# Shaping a minibinder's interface with MJ0123

The target is the uncharacterized protein MJ0123 from *Methanocaldococcus jannaschii*.

Target sequence: MKINENKKDIKDIVNEILISLNINESINIEIKPMKQKIASFSFKTKTLRLNKYVVENFDEELLHYIILHELIHFKIKSINHGIKFENELRNYFSKNECDEIELKIIQKLI

Starting binder sequence: NDDSEIIILSKEEFKEFLKNLKEELEKAVDYYPKNKKKSREIIIKILRKAARVPPMRKSAKKILSSPESLSMKIAMLALLIKDAMAAQ

Predicted structure:
């Protein structure tokens, strides 16, 4: 796992979010080149996959949001972005804050 | 749609095609998030254009049919264009 020198370890960010979401299950973390996604979560293997470019080039704020987004799916055991997903996300961010962070993510990928 | 005519581009034409898609993507992002309807319209147009070109067709069709949010589709499209441009 490669991390910029002055950046918090990706495993520490993941662990902090797992604790915050009250998730007591262990997960696998993979960092790899991904051509079409910034992240994904596999329920079958309990694996959080993070785009290598994203991990290497995004700051902690954006990485926190991306990882939180994926781990909420794990917590609620659903890929859906319905009311359960929204309720969990709103514990952390308002709708406007989500829009702002999502725009920052998009701008870094252009 | 699967009946869309495939367009075969030379290497130089494909580079220009990618530049144009990136410019359109930037326009779609200018509308996000204040005018998500307009942003979505532009993103769908870009994806339909990309689906006609063999190097991008499979990926573009996958994004079009995906249940992902608009912001995620924009991110996926940005990655697709970025990867295609880097390969040139």
């Amino acid at each position: 796992m490669k991390i910029n020198e002055n950046k918090k370890d990706i495993k520490d960010i993941v662990n902090e979010i797992l604790i915050s979401l009250n998730i007591n299950e262990s997960i696998n973390i993979e960092i790899k080149p991904m051509k079409q996604k910034i992240a994904s979560f596999s329920f079958k293997t309990k694996t959080l996959r993070l785009n290598k470019y994203v991990v290497e080039n995004f700051d902690e704020e954006l990485l926190h949001y991306i990882i939180l987004h994926e781990l909420i799916h794990f917590k609620i055991k659903s890929i859906n972005h319905g009311i359960k997903f929204e309720n969990e996300l709103r514990n952390y961010f308002s709708k406007n804050e989500c829009d702002e962070i999502e725009l920052k993510i998009i701008q870094k990928l252009i | 749609n699967d009946d869309s005519e495939i367009i075969i581009l030379s290497k130089e034409e494909f580079k220009e095609f990618l530049k144009n898609l990136k410019e359109e993507l930037e326009k779609a992002v200018d509308y996000y998030p204040k005018n998500k309807k307009k942003s979505r319209e532009i993103i769908i147009k870009i994806l339909r254009k990309a689906a006609r070109v063999p190097p991008m067709r499979k990926s573009a069709k996958k994004i079009l049919s995906s249940p992902e949010s608009l912001s995620m589709k924009i991110a996926m499209l940005a990655l697709l264009i970025k990867d295609a441009m880097a390969a040139q």

All structures and outcomes described here are computational predictions, and none has been confirmed by experiment.

## Helix 4 and the binder's charged surface

The first variant makes two swaps in binder helix 4, p.Ala75Met and p.Leu79Val, and the modelled interaction gets stronger. Binder Ala75 only grazes target Leu109, whereas methionine reaches Glu102, Ile105, Ile106 and Leu109 along the target's C-terminal helix. Its long, flexible side chain plausibly suits this largely hydrophobic surface. Binder Val79 keeps leucine's contacts with target Gln36 and Lys37 and adds Lys35 and Leu109. Either swap could be responsible, and both enter the incumbent, the best design so far.

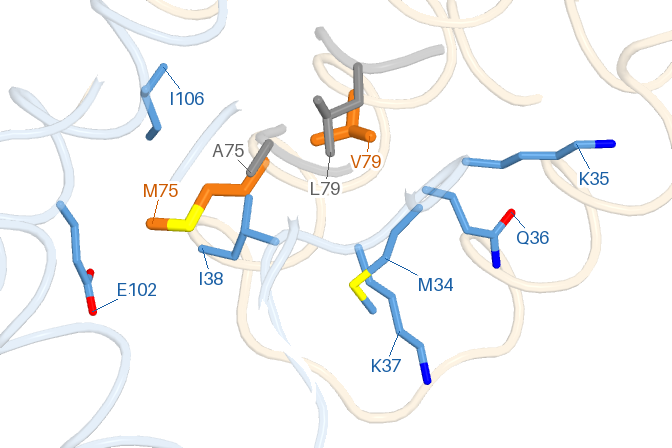
The p.Leu79Val and p.Ala75Met swaps near target Lys35, Gln36, Glu102 and Ile106, with old side chains gray, new ones orange and target residues blue. Each close-up shows one of several predicted models, with close polar atoms joined by dashes; the discussion ignores those that don't recur across predictions.

Combining p.Glu23Lys, p.Ser65Lys and p.Asp83Lys is predicted to destabilize the complex. Binder positions 23 and 65, in helices 1 and 3, make no lasting target contact, while position 83 in helix 4 stays against target Lys35. Placing lysine beside lysine may be unfavorable, but binder Tyr32 and Pro33 also lose their contacts, so the cause is uncertain. The incumbent stays.

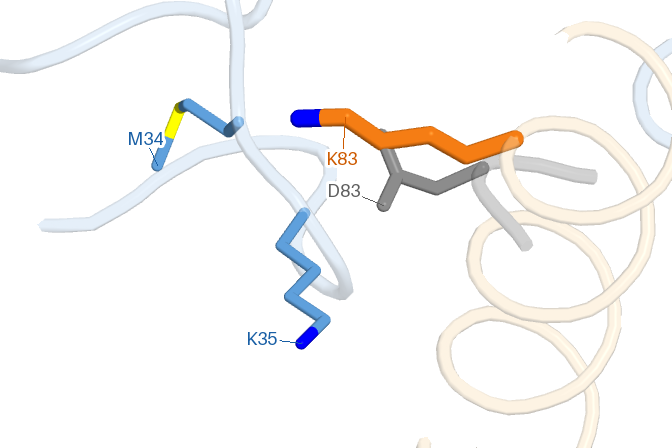
The p.Asp83Lys swap beside target Met34 and Lys35.

## The loop after helix 1 and the contacts around helix 4

With p.Glu26Lys in helix 1 and p.Tyr32Phe in the following loop, the modelled interaction gets weaker. Binder position 26 only brushes target Ile110 in either form. Lacking tyrosine's hydroxyl, binder Phe32 gives up the hydrogen bond to target Glu102, and it leaves Ile106 to rest against Asp99 and Glu102. Binder Ala78 also loses target Leu109. The effects of the swaps cannot be separated, and the pair is dropped.

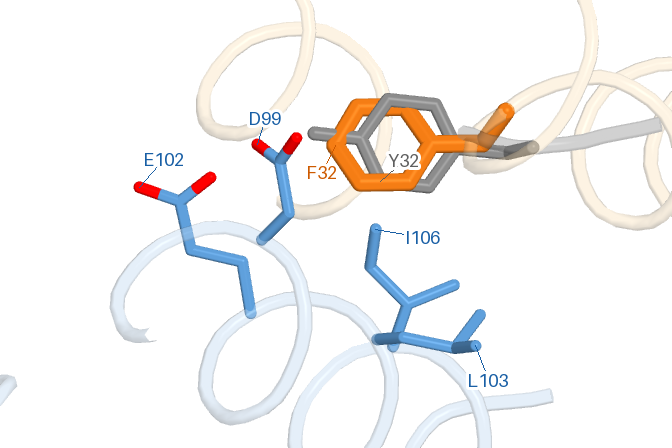
The p.Tyr32Phe swap among target Asp99, Glu102, Leu103 and Ile106.

Together, p.Tyr32Phe, p.Ser69Pro and p.Lys82Arg are predicted to stabilize the complex. Here binder Phe32 lies against target Glu102, Leu103 and Ile106, so hydrophobic packing may compensate for the lost hydrogen bond. In the loop before helix 4, binder Pro69 meets target His81, where serine had no regular partner. Binder Arg82, in helix 4, retains lysine's contact with target Tyr53 and its hydrogen bond to the Leu109 backbone. All three swaps join the incumbent, with no way to divide the credit.

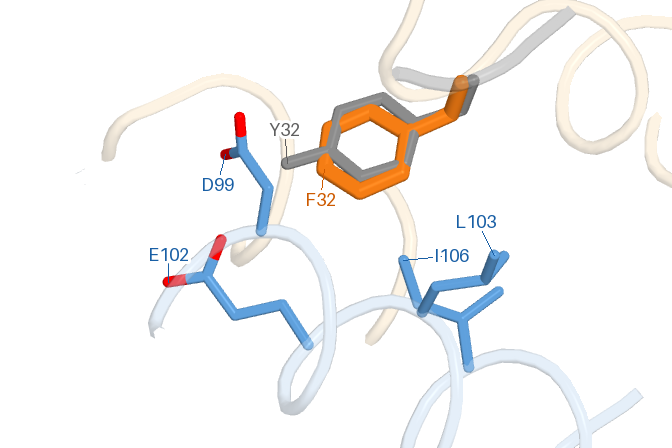
The p.Tyr32Phe swap with target Asp99, Glu102, Leu103 and Ile106.

A variant carrying p.Pro33Lys, p.Val79Leu and p.Arg82Lys leaves the modelled interaction about the same. Binder loop residue 33 trades target Asp99 for contact with Leu103 and a salt bridge to Glu100. Meanwhile, binder Leu79 loses target Lys35 and Leu109 while gaining Lys37, and binder Lys82 lacks arginine's backbone hydrogen bond. Gains and losses may cancel, and the incumbent is retained.

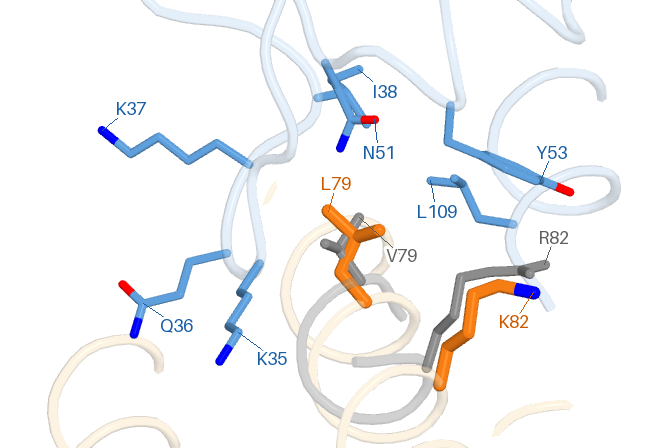
The p.Val79Leu and p.Arg82Lys swaps near target Gln36, Lys37, Tyr53 and Leu109.

Restoring two starting residues through p.Pro69Ser and p.Val79Leu has little effect on predicted stability. Binder Ser69 lets go of target His81, and binder Leu79 settles along target Gln36, Lys37 and Ile38, away from Leu109. The incumbent stays, but neither its proline nor its valine looks essential. This indirectly suggests that binder Met75 mattered more than Val79 in the first variant.

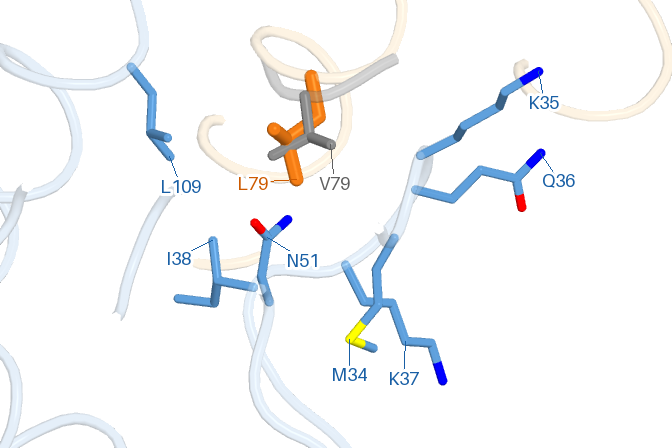
The p.Val79Leu swap with the target's Met34 to Ile38 loop, Asn51 and Leu109.

On its own, p.Met72Leu leaves the modelled interaction essentially unchanged. Near the start of helix 4, binder Met72 rests against target His69, whereas the shorter, branched leucine only skims His69 and His81. Binder Glu68 also loses its hydrogen bond to target His81. These contacts appear to contribute little, and methionine remains in the incumbent.

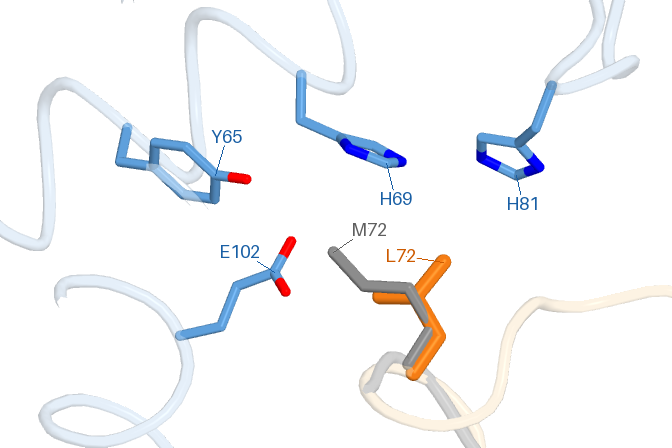
The p.Met72Leu swap near target Tyr65, His69, His81 and Glu102.

The set p.Pro67Val, p.Glu68Thr and p.Ser71Gly is predicted to neither stabilize nor destabilize the complex appreciably. Binder loop residues Val67 and Thr68 only graze target His81, without the hydrogen bond that glutamate made. In helix 4, binder Gly71 has no hydroxyl to offer target Glu102. The swaps are not kept, but they suggest that these hydrogen bonds add little, perhaps because water can satisfy the same groups.

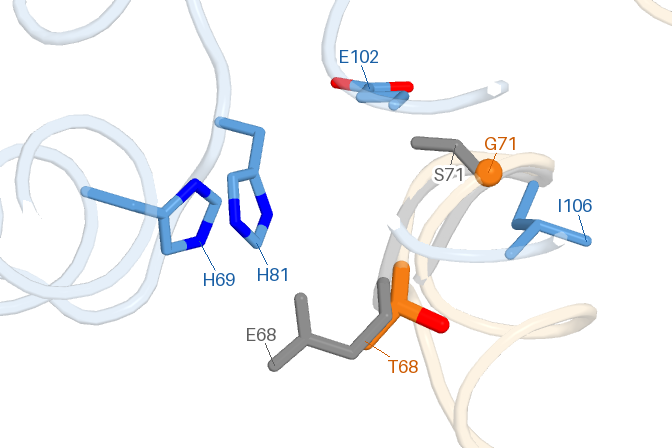
The p.Ser71Gly and p.Glu68Thr swaps beside target His69, His81, Glu102 and Ile106.

## Along the target's C-terminal helix and Lys35 loop

Pairing p.Lys36His with p.Asp83Glu weakens the modelled interaction. Binder Lys36, in helix 2, forms a salt bridge with target Asp99; histidine, shorter and usually uncharged, finds no lasting partner. Nearby, binder Phe32 loses target Glu102 and Leu103, and binder Pro33 loses target Asp99. Binder position 83 still touches target Lys35, so the contacts point toward the histidine as the likelier cause. The pair is set aside.

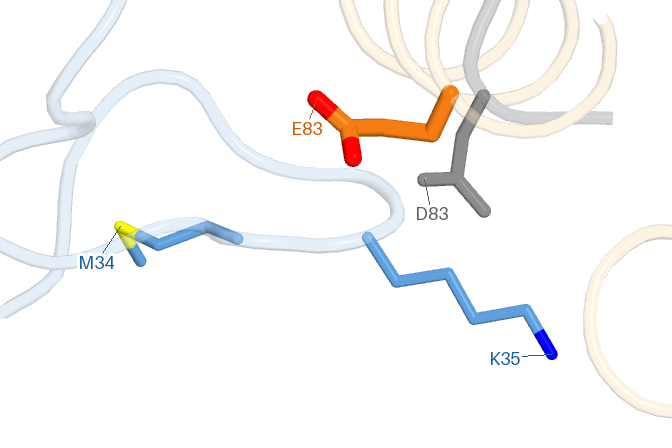
The p.Asp83Glu swap next to target Met34 and Lys35.

With p.Ser71Tyr and p.Ile74Glu, both in helix 4, predicted stability holds roughly level. Binder Tyr71 stays against target Glu102 but directs its hydrogen bond to target His69. Binder Glu74 touches target Ile106 as isoleucine did, possibly through the nonpolar stem of its side chain. These positions seem to tolerate changes in size and polarity, and the incumbent is unchanged.

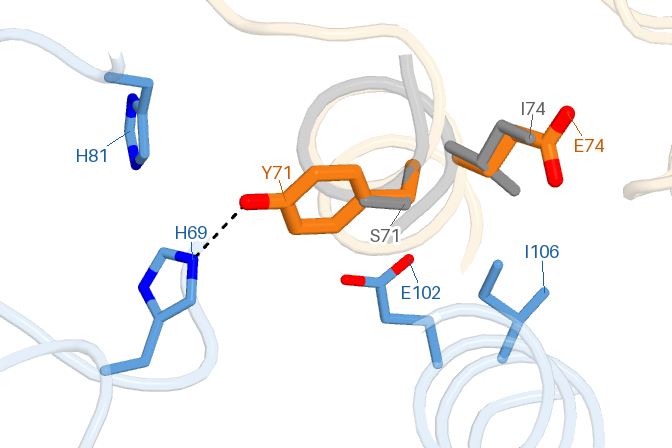
The p.Ser71Tyr and p.Ile74Glu swaps among target His69, His81, Glu102 and Ile106.

The combination of p.Pro33His, p.Met75His and p.Met76Leu is predicted to destabilize the complex greatly. The binder can no longer be placed reliably on the target, so there are no new contacts to interpret. In the incumbent, binder Pro33 touches target Asp99, binder Met76 grazes target Gln36, and binder Met75 covers the hydrophobic patch around target Ile106. A rigid, polar histidine may fit that patch badly, although no swap is tested alone. All three are discarded.

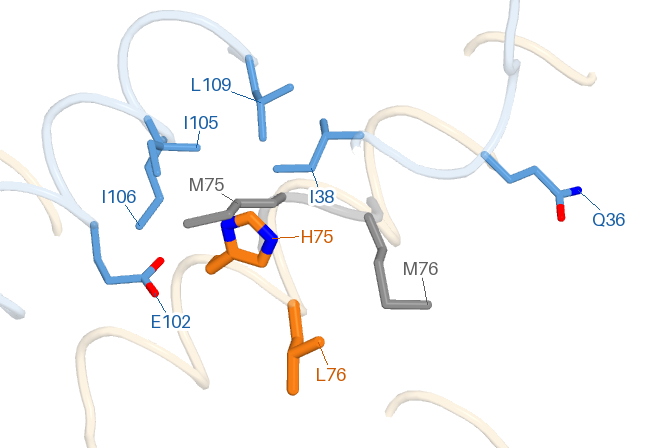
The p.Met75His and p.Met76Leu swaps with target Gln36, Ile38, Glu102, Ile105, Ile106 and Leu109.

When p.Pro33Arg, p.Met76Gln and p.Ala78Leu come together, the modelled interaction gets weaker. Binder Arg33 forms a salt bridge with target Glu100, binder Gln76 remains peripheral, and binder Leu78 spreads from helix 4 across target Ile106, Leu109 and Ile110. However, binder Leu25 loses target Ile110, and binder Phe32 loses target Glu102 and Ile106. The larger side chains may be displacing established contacts. The incumbent stands.

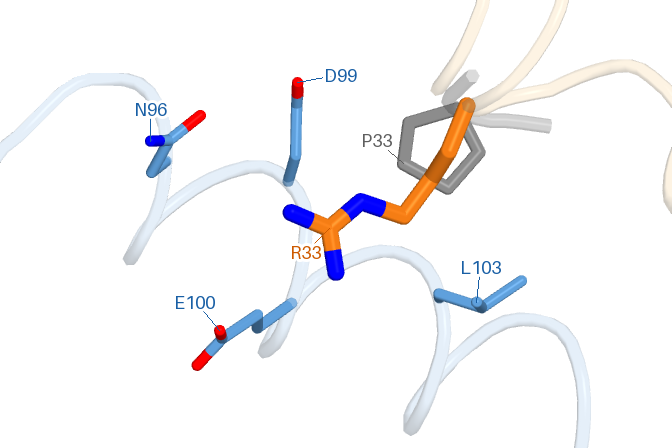
The p.Pro33Arg swap near target Asn96, Asp99, Glu100 and Leu103.

By itself, p.Asp83Glu is predicted to stabilize the complex slightly, and it enters the incumbent. Both acids lie against target Lys35, so the contacts do not explain the gain, though glutamate's extra reach may place its charge more favorably. This result also implicates p.Lys36His in the earlier pairing, which was made on the same incumbent.

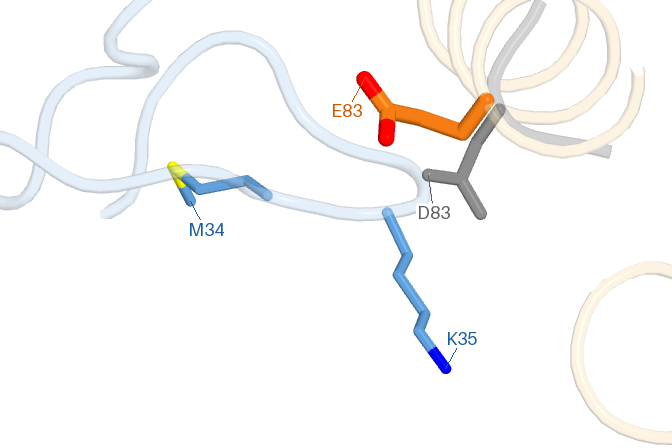
The p.Asp83Glu swap alongside target Met34 and Lys35.

Introducing p.Ser10Thr, p.Phe17Met and p.Lys36Arg makes the modelled interaction weaker. Binder Arg36 preserves the salt bridge to target Asp99 but approaches the like charge of target Lys95, and binder Phe32 and Pro33 lose contacts. Binder positions 10, in a loop, and 17, in helix 1, stay off the interface, though they could affect the fold. Repulsion and altered internal packing are both possible, and none of the swaps is kept.

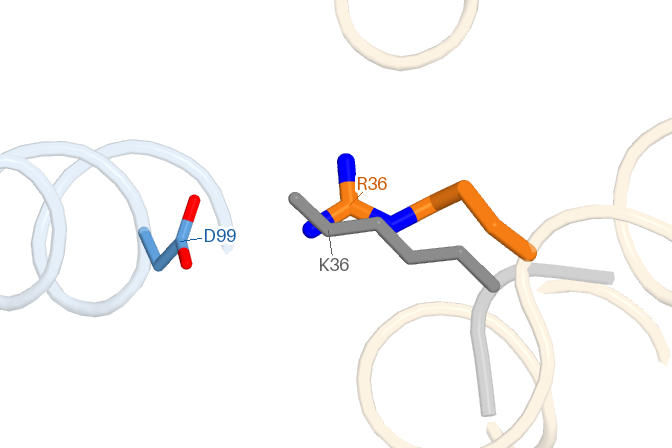
The p.Lys36Arg swap beside target Asp99.

## Around the target's C terminus, Gln36 and Asp99

The swaps p.Ile46Val, p.Leu80Phe and p.Arg82Lys make little difference to the modelled interaction. Binder position 46, in helix 2, has no regular target partner. In helix 4, binder Phe80 makes fuller contact with target Gln36 than leucine did, while binder Lys82 keeps target Tyr53 but loses the hydrogen bonds to the Lys108 and Leu109 backbone. These effects may be small or offsetting, and the incumbent remains.

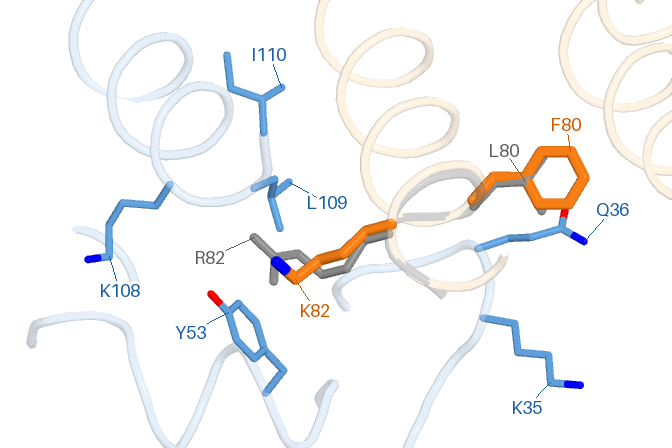
The p.Arg82Lys and p.Leu80Phe swaps near target Gln36, Tyr53, Lys108 and Leu109.

In helix 1, p.Lys22Arg and p.Glu26Lys are together predicted to destabilize the complex. Both binder positions only brush target Ile110 before and after, so their own contacts offer no explanation. Farther away, binder Phe32 and Pro33 again lose contacts. Both variants containing p.Glu26Lys fare worse, which casts suspicion on this charge reversal without isolating it. Neither swap is carried forward.

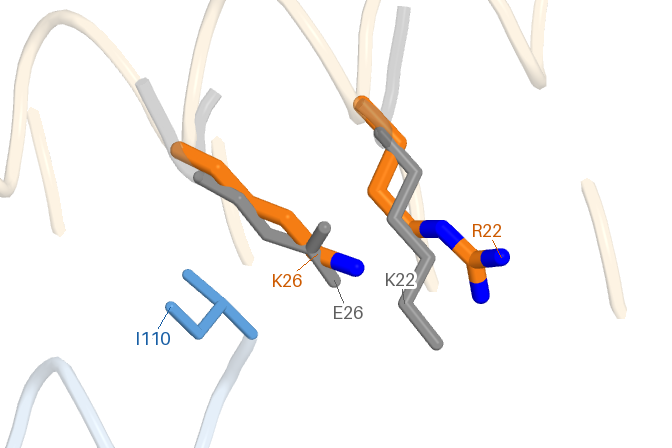
The p.Lys22Arg and p.Glu26Lys swaps next to target Ile110.

With p.Pro33Ile and p.Lys62Glu, the modelled interaction is about as strong as before. Binder Ile33 keeps target Asp99 and adds Leu103, while binder Glu62, in helix 3, turns a glancing contact with target Gln36 into a hydrogen bond. Possibly offsetting this, binder Val29 loses target Ile110 and binder Arg82 loses target Tyr53. The incumbent is kept.

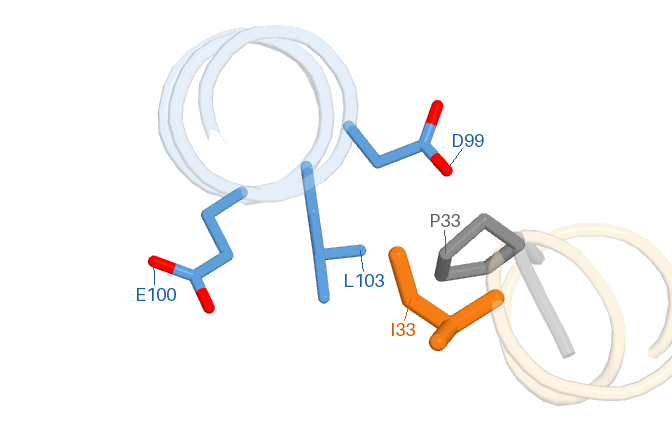
The p.Pro33Ile swap among target Asp99, Glu100 and Leu103.

Taken alone, p.Pro33Ile leaves predicted stability much the same. Isoleucine touches target Asp99 just as proline does, while contacts elsewhere shuffle around target Gln36 and Ile110. The binder loop apparently does not require proline's rigid ring, but the swap brings no clear benefit and is not adopted.

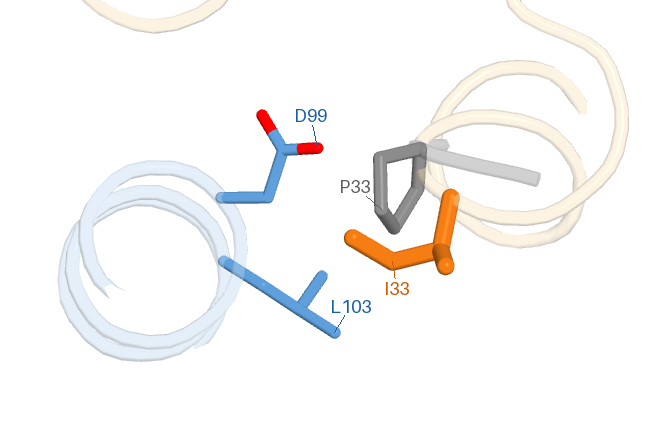
The p.Pro33Ile swap beside target Asp99 and Leu103.

## The interface as a whole

The best design carries p.Tyr32Phe, p.Ser69Pro, p.Ala75Met, p.Leu79Val, p.Lys82Arg and p.Asp83Glu. Its interface is predicted with confidence, and its modelled interaction is far stronger than that of the starting binder.

Final binder sequence: NDDSEIIILSKEEFKEFLKNLKEELEKAVDYFPKNKKKSREIIIKILRKAARVPPMRKSAKKILSSPEPLSMKIMMLAVLIREAMAAQ

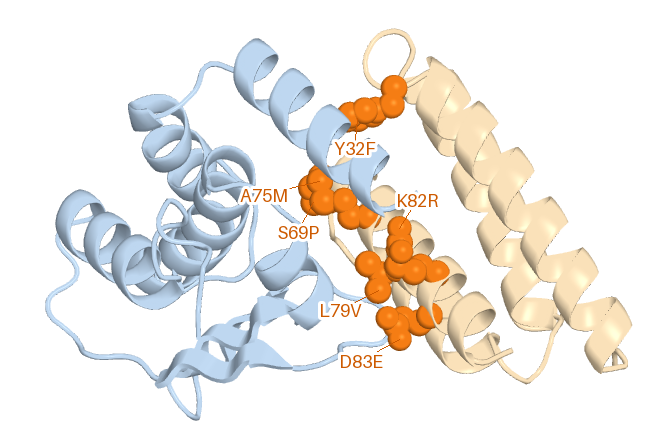
The whole final complex, with the target pale blue, the binder pale orange and side chains that differ from the start as orange spheres.

The predictions favor nonpolar coverage of the target's C-terminal stretch, especially Leu103, Ile105, Ile106, Leu109 and Ile110. On the binder, this means a flexible methionine at 75 and an aromatic ring at 32, supported by Leu25, Val29, a small Ala78 and valine or leucine at 79. Around that core, they favor binder Lys36 opposite target Asp99 and, slightly, glutamate over aspartate at binder position 83, beside target Lys35. Either arginine or lysine serves at binder position 82, near target Tyr53.

Binder positions 67 to 69, 71, 72 and 74 tolerate the alternatives tried, and position 33 accepts isoleucine. The predictions argue against histidine at binder position 36. Less certainly, because these swaps only come in groups, they also disfavor binder His75, Leu78, Arg36, Lys26 and Lys83. Many variants with a weaker modelled interaction lose contacts at binder positions 32 and 33, so the predictions favor keeping that loop seated on the target helix when making swaps elsewhere.